# Mutating a minibinder against contactin-associated protein-like 4

The target is the F5/8 type C domain of human contactin-associated protein-like 4.

Target sequence: CDDPLVSALPQASFSSSSELSSSHGPGFARLNRRDGAGGWSPLVSNKYQWLQIDLGERMEVTAVATQGGYGSSNWVTSYLLMFSDSGWNWKQYRQEDSIWGFSGNANADSVVYYRLQPSIKARFLRFIPLEWNPKGRIGMRIEVFGC

Starting binder sequence: GLTPEELVELIAILGQALRRAARRAQEAPREEFPRDLRSFSGVLQDHEKAIRQLERFARENGASEAARRAIREGRRIARFHRRLLRRLERQ

Predicted structure:
Amino acid sequence: CDDPLVSALPQASFSSSSELSSSHGPGFARLNRRDGAGGWSPLVSNKYQWLQIDLGERMEVTAVATQGGYGSSNWVTSYLLMFSDSGWNWKQYRQEDSIWGFSGNANADSVVYYRLQPSIKARFLRFIPLEWNPKGRIGMRIEVFGC
Amino acid sequence: GLTPEELVELIAILGQALRRAARRAQEAPREEFPRDLRSFSGVLQDHEKAIRQLERFARENGASEAARRAIREGRRIARFHRRLLRRLERQ
């Protein structure tokens, strides 16, 4: 149960809190892609922004992977995950009874991968950037794995 | 709407993205070229849109030195890349 779930989804499955320009929209946030401006960036870089994926149905999510914006100074260095079945009642991902902060990327293009233990069973996921390259902005590309 | 200062910053950010997108399209292998060309075109459109927004503000309210510089430089970059895009579209 480790299939890439996001790479085949239509652009309408991606949404975000905001976007820096039309070329930075959430639909450009696919792992290993370089189209548009090379990834999602919100209008402002702060800890209240989110990138959302609608998986279409309730699925088991077993892993996540992130990159920054292709060829840019824009990458997230830590983030949280939130998930939901409805799109409006959100839970935070936890490990060992604590809200789990992921160490993200240290550059624009290397992939950072994490297996989720426990896995998430949900329809919607949100990536919530907490910290990012201080010399740049939030920039993300993502993949989600499961079945 | 964005402030004039935010538009100046956006024009610069999109200018950097534009240079990257143009280079990718020029260097793209055959199978990637249509996608990279669309990306170049899209970023150029966004860059031109940001410039037009700042020009509108300047007409209505006057322009700072920074805004005048951003418009002038932005237009130079946009003209160069528009010509390049047209050339690539003919290939």
């Amino acid at each position: 149960c480790d299939d890439p779930l996001v790479s085949a989804l239509p652009q309408a499955s991606f949404s975000s809190s905001s976007e820096l320009s039309s070329s930075h929209g959430p639909g450009f946030a696919r792992l290993n892609r370089r189209d548009g401006a090379g990834g999602w960036s919100p209008l402002v870089s702060n800890k209240y922004q989110w990138l959302q994926i609608d998986l279409g149905e309730r699925m088991e999510v077993t892993a996540v992977a992130t990159q920054g914006g292709y060829g840019s100074s824009n990458w997230v260095t830590s983030y949280l995950l939130m998930f939901s079945d409805s799109g409006w009642n959100w839970k935070q991902y936890r490990q060992e009874d604590s809200i789990w902060g992921f160490s993200g990327n240290a550059n624009a293009d290397s992939v950072v991968y994490y297996r989720l233990q426990p896995s998430i069973k949900a329809r919607f996921l949100r990536f919530i950037p907490l910290e990012w390259n201080p010399k740049g902005r939030i920039g993300m590309r993502i993949e989600v794995f499961g079945c | 709407g964005l402030t004039p200062e935010e538009l100046v910053e956006l024009i610069a950010i999109l200018g950097q993205a534009l240079r990257r997108a143009a280079r990718r399209a020029q260097e793209a292998p055959r199978e990637e070229f249509p996608r990279d060309l669309r990306s170049f075109s899209g970023v150029l459109q966004d860059h031109e849109k940001a410039i037009r927004q700042l020009e509108r503000f300047a007409r209505e309210n006057g322009a700072s030195e920074a805004a005048r510089r951003a418009i002038r430089e932005g237009r130079r970059i946009a003209r160069f890349h528009r010509r390049l895009l047209r050339r690539l579209e003919r290939q």

All structures and binding effects here are computational predictions, not experimental measurements.

## R23E+N61E+E65P

Binder residues R23, N61 and E65 lie on helices 1, 2 and 3, and none consistently touches the target. The model says this variant binds about as well as the baseline, meaning the best design so far. The new side chains also stay clear of the target, which may explain the tolerance. The starting design remains the baseline.

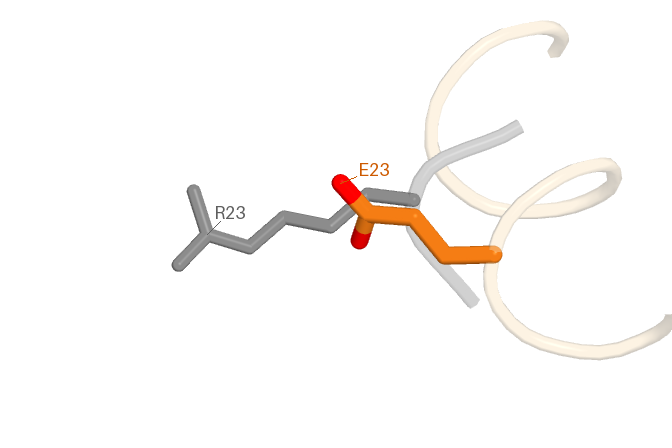
R23E, with no target residue near enough to draw; close-ups show old side chains in gray, new ones in orange and target residues in blue. In every panel, a dashed line is a polar contact in that particular model; the description keeps to bonds found in a majority of the models.

## I13N+D36Q+D46Q

I13 on helix 1 rests against target L20 and R137. On helix 2, D36 forms a salt bridge with target R34, and D46 hydrogen-bonds to target S23. Computed for this variant: far weaker binding. No reliable binding geometry emerges, and the mutations' individual effects cannot be separated.

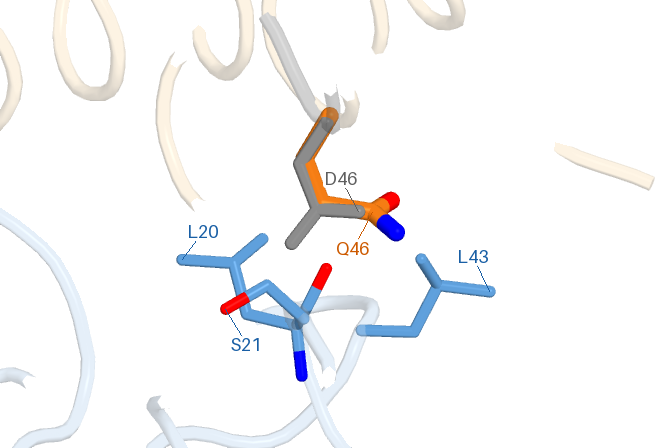
D46Q, with the old binder overlaid on the new pose, and target L20, S21 and L43.

## E32S

E32 on helix 2 only grazes target R34. The E32S mutant is predicted to bind far less avidly than the baseline. Its placement becomes uncertain. A negative charge near that arginine may matter more than the slight contact suggests.

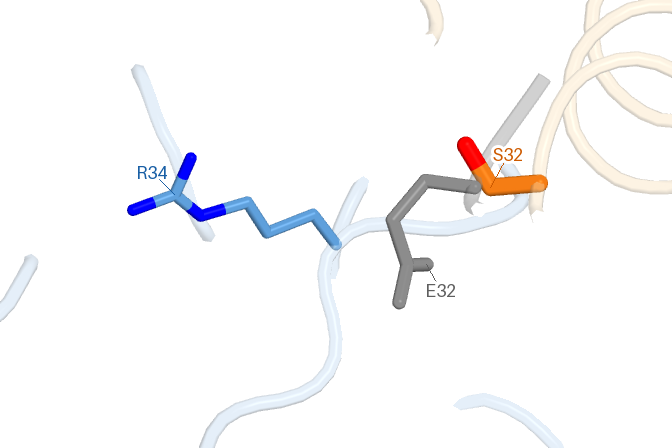
E32S beside target R34.

## R24M+D36E

R24 on helix 1 hydrogen-bonds to the target backbone at R34 and G36, while binder D36 pairs with target R34. The model says R24M+D36E weakens the interface. Methionine still touches target R34 but cannot donate those hydrogen bonds, and the longer glutamate loses the salt bridge despite keeping the charge. Either loss could be responsible.

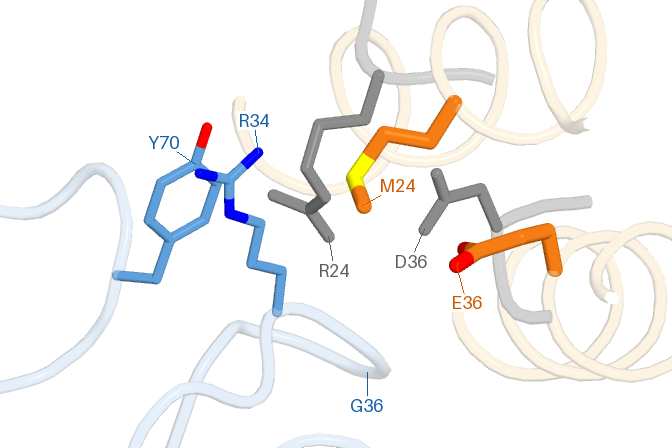
R24M+D36E with target R34, G36 and Y70.

## V8I+R35E+V43I

V8 on helix 1 has no lasting target contact. On helix 2, R35 lies against target R33 and D35, and V43 brushes target S23, G36 and A37. Computed for this combination: weaker binding. E35 forms a salt bridge with target R33 but faces the negative charge of target D35, while I43 meets target G36. Binder I13 loses its packing, though no single mutation can be blamed.

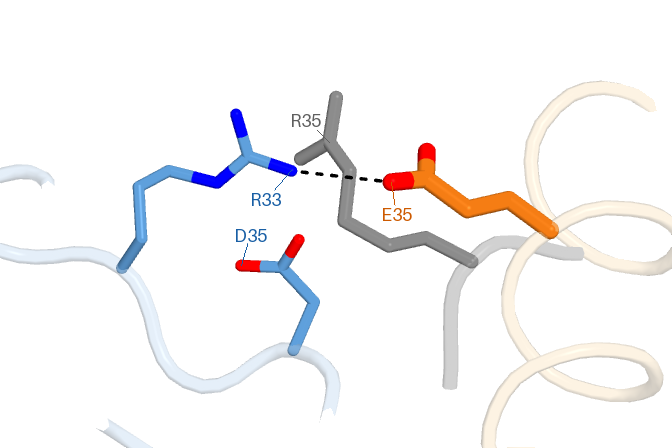
R35E with target R33 and D35.

## Q16E+G42L

Q16 on helix 1 does not engage the target, and G42 on helix 2 just reaches target S23. This mutant is expected to bind far more avidly, and it becomes the baseline. L42 settles against target S22, S23 and F28, while E16 makes no regular contact. Leucine probably buries surface that glycine leaves open, although this variant does not isolate its effect.

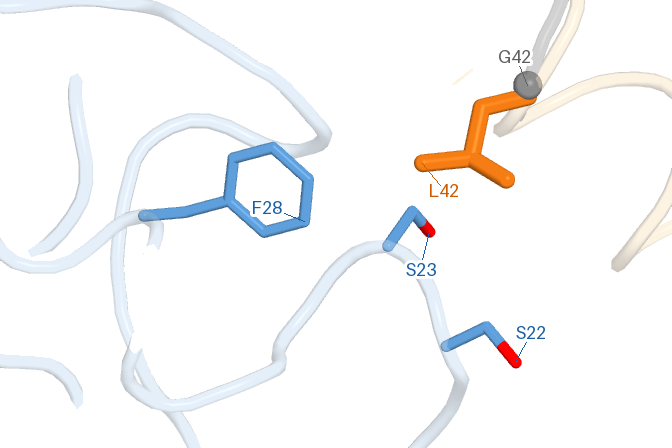
G42L with target S22, S23 and F28.

## R35E

In the baseline, R35 forms a salt bridge with target D35 while sitting near the positive target R33. The model says R35E alone weakens the interface. Glutamate swaps which neighbor attracts and which repels, and binder D36 loses its salt bridge to target R34. That indirect loss may account for the result.

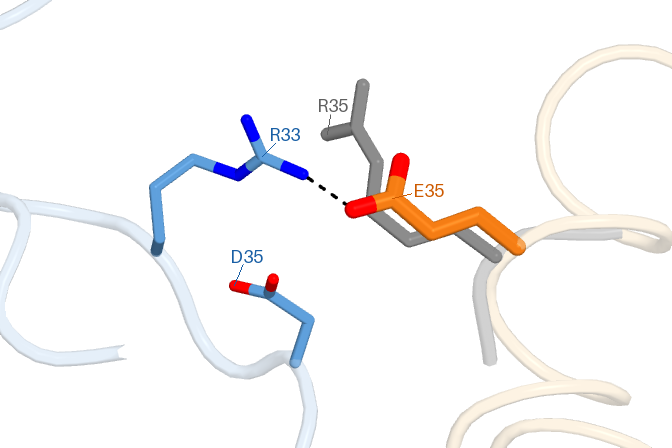
R35E beside target R33 and D35.

## E27R

E27 on helix 1 has no persistent partner on the target. Computed for E27R: much weaker binding. Arginine finds no partner either, and binder V43 loses contact with target A37. The contacts hardly explain so large a drop; longer-range repulsion from the target's arginines is one possibility.

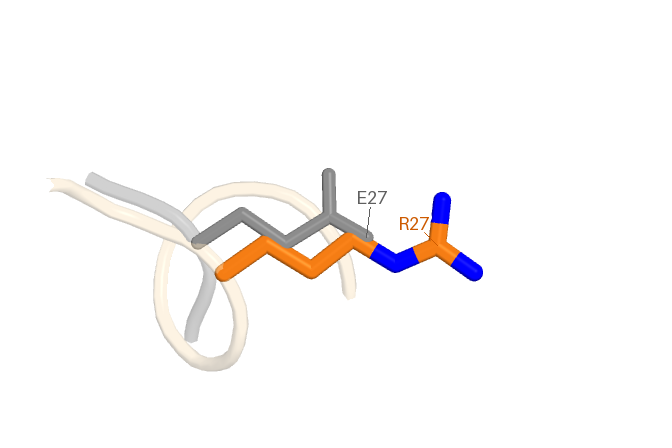
E27R, with no target residue close enough to show.

## D46L

Binder D46 hydrogen-bonds to the side chains of target S21 and S23 and the backbone of S22 and S23. The D46L mutant is predicted to bind far less avidly than the baseline. The model cannot place it with confidence, probably because leucine, though similar in size, cannot accept hydrogen bonds from this serine loop.

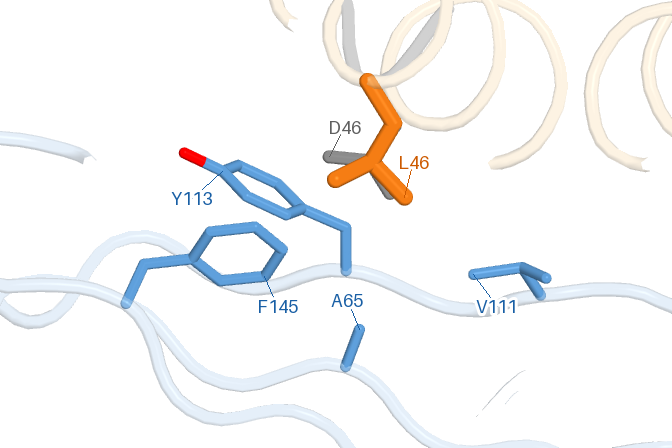
D46L, with the old binder overlaid on the new pose, and target A65, V111, Y113 and F145.

## R20L

R20 on helix 1 lies along target G71 and S72. The model says R20L leaves binding about the same, so the baseline keeps arginine. Leucine only skims those residues, suggesting that close packing here is dispensable, although new hydrogen bonds from the binder backbone to target S23 may compensate.

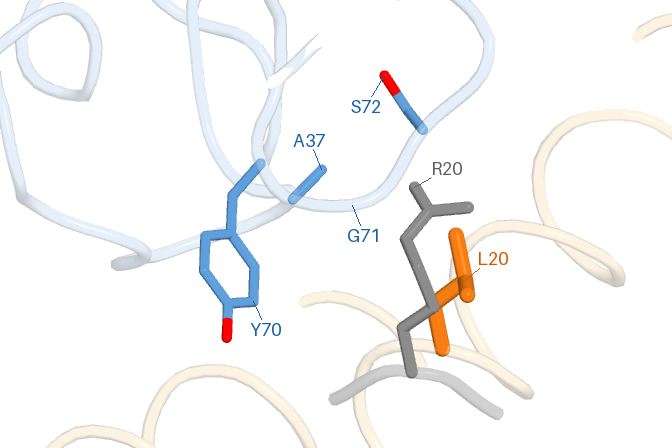
R20L with target A37, Y70, G71 and S72.

## A17S+N61E

A17 on helix 1 lightly touches target A37, and binder N61 is outside the interface. Computed for this pair: weaker binding. S17 grazes target H24 and A37, E61 stays clear, and binder E9 loses its salt bridge to target R137. An unpaired hydroxyl at the interface may be costly, but its effect is not isolated.

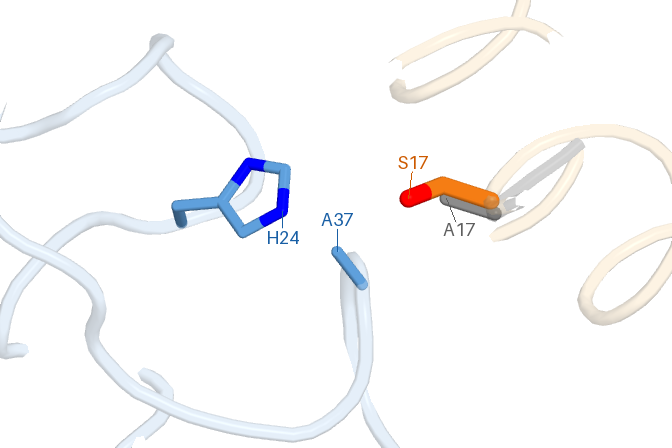
A17S with target H24 and A37.

## L42F

Binder L42 sits against target S22, S23 and F28. The L42F mutant is expected to bind less avidly than the baseline. Phenylalanine reaches the same residues, but contacts along helix 1 rearrange. The larger, rigid ring may seat the binder less comfortably.

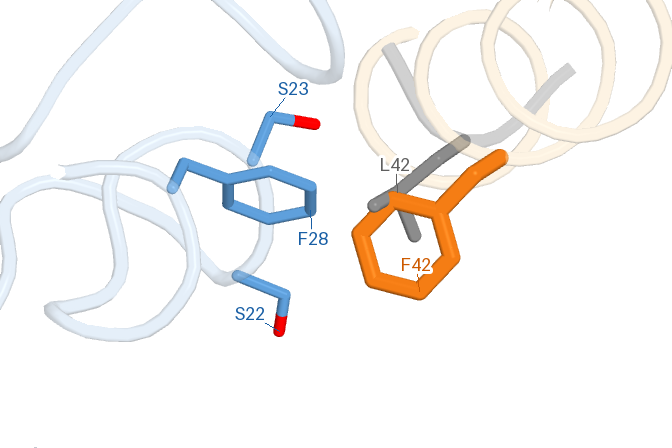
L42F with target S22, S23 and F28.

## L42G+N61Q+E65P

This variant removes the leucine that meets target F28 and changes two binder positions outside the interface. The model says it greatly weakens binding. G42 makes a backbone hydrogen bond to target S23, but the side-chain packing is gone. Despite the accompanying mutations, this fits the idea that leucine is well sized for the site.

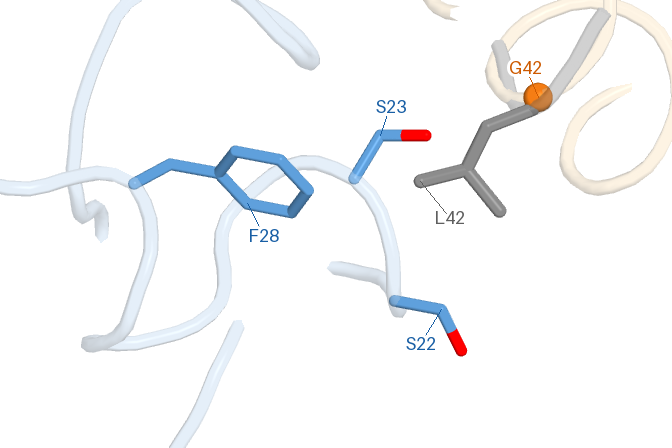
L42G with target S22, S23 and F28.

## V43Y

V43 on helix 2 rests on target A37. Computed for V43Y: far weaker binding. No dependable arrangement of the complex appears. Tyrosine is probably too bulky for a position this close to the target loop.

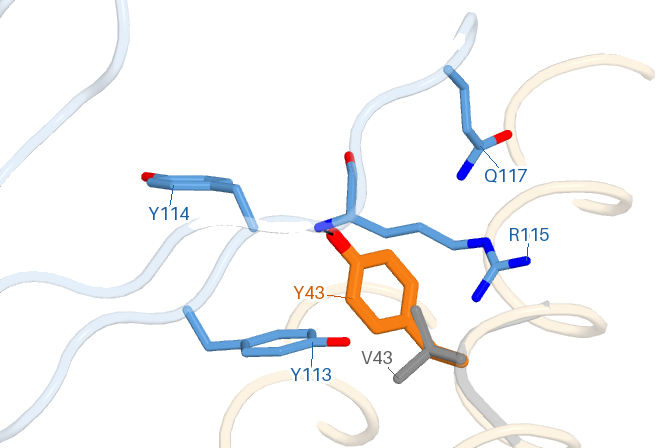
V43Y, with the old binder overlaid on the new pose, and target Y113, Y114, R115 and Q117.

## V8I+R35E+G74A

V8 on helix 1 and G74 on helix 3 lack regular target contacts, while binder R35 pairs with target D35. This mutant is predicted to bind more avidly, and all three mutations enter the baseline. E35 again pairs with target R33, but now binder D36 keeps its salt bridge. I8 and A74 stay off the target, and alanine may stabilize its helix. Since R35E alone fares worse, the benefit seems to require one or both companions.

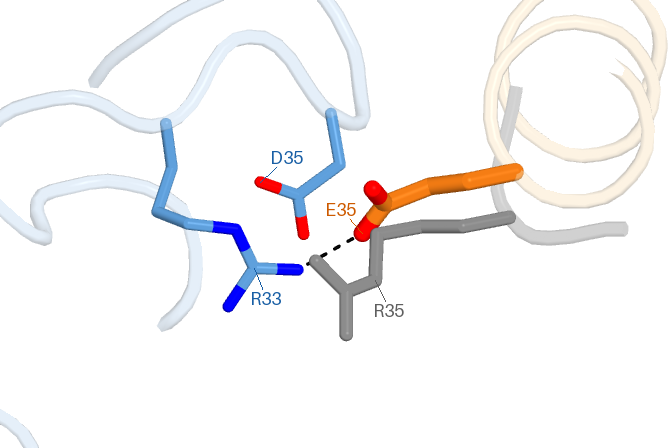
R35E with neighboring target R33 and D35.

## A17Y

Binder A17 now just brushes target H24. The model says A17Y weakens the interface. Tyrosine lies against target H24 and A37 and hydrogen-bonds to target N74, yet binder I13, R20 and R24 each lose contacts. Accommodating the ring may cost more than its interactions repay.

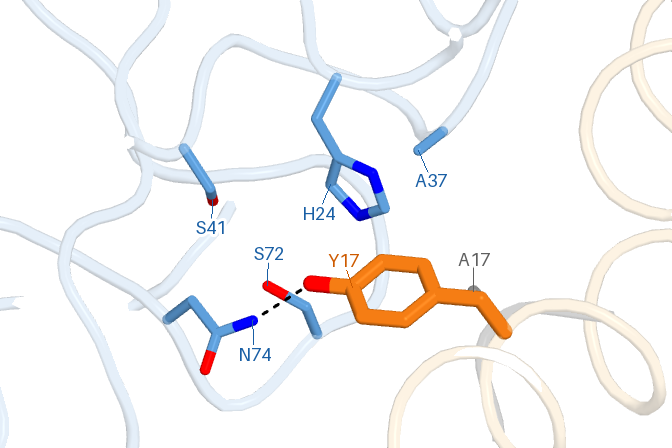
A17Y with target H24, A37, S41, S72 and N74.

## A21V

A21 on helix 1 makes no sustained target contact. Computed for A21V: tighter binding, so it joins the baseline. Valine lightly touches target G36, while binder R24 loses its hydrogen bond there. A small gap may be filled, but the contacts do not clearly explain the gain.

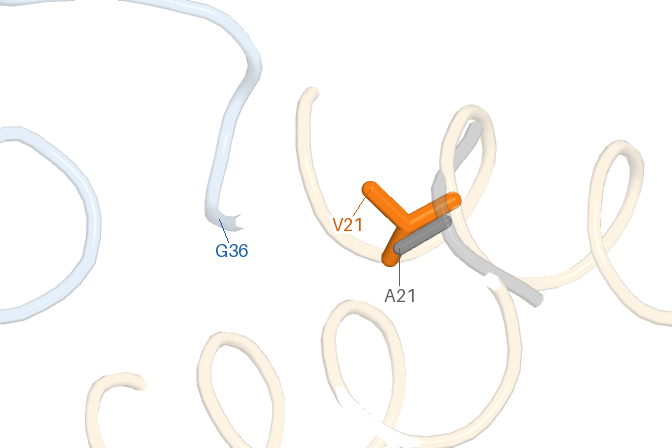
A21V beside target G36.

## V8I+Q16E+A21V+R35E+G42L+G74A

The best design overall carries these six mutations. Its interface is modelled with confidence, and it is predicted to bind far better than the starting binder.

Final binder sequence: GLTPEELIELIAILGEALRRVARRAQEAPREEFPEDLRSFSLVLQDHEKAIRQLERFARENGASEAARRAIREARRIARFHRRLLRRLERQ

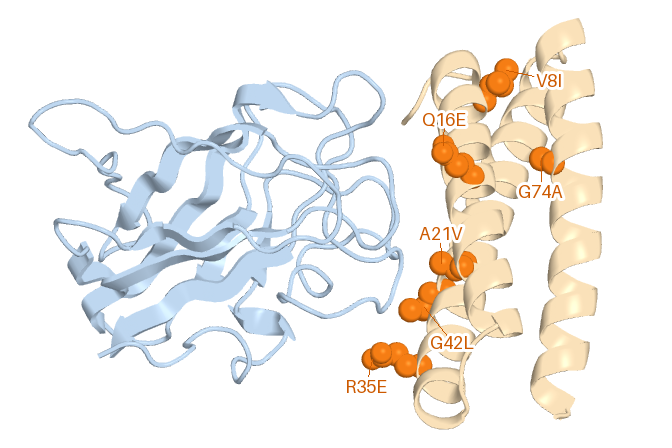
The final complex, with the target pale blue, the binder pale orange and side chains that differ from the start as orange spheres.

The predictions favor a binder whose helix 2 closely complements the target's loops. That means aspartate at 46 to hydrogen-bond with target S21 through S23, leucine at 42 against target F28, and a compact valine at 43 against target A37. Acidic E32 and D36 face target R34, and binder S39 hydrogen-bonds to the backbone of target G36. The preferred charge at binder position 35 depends on the rest of the sequence.

On helix 1, the favored design keeps hydrophobic L10 and I13 against target L20 and R137, and R24 against target R34 and Y70. It has alanine at 17 and valine at 21, while position 20 tolerates leucine.

The predictions disfavor aromatic side chains at binder positions 17, 42 and 43, a hydrophobic replacement for D46, and the loss of acidic E27 or E32, even where direct contact looks slight or absent.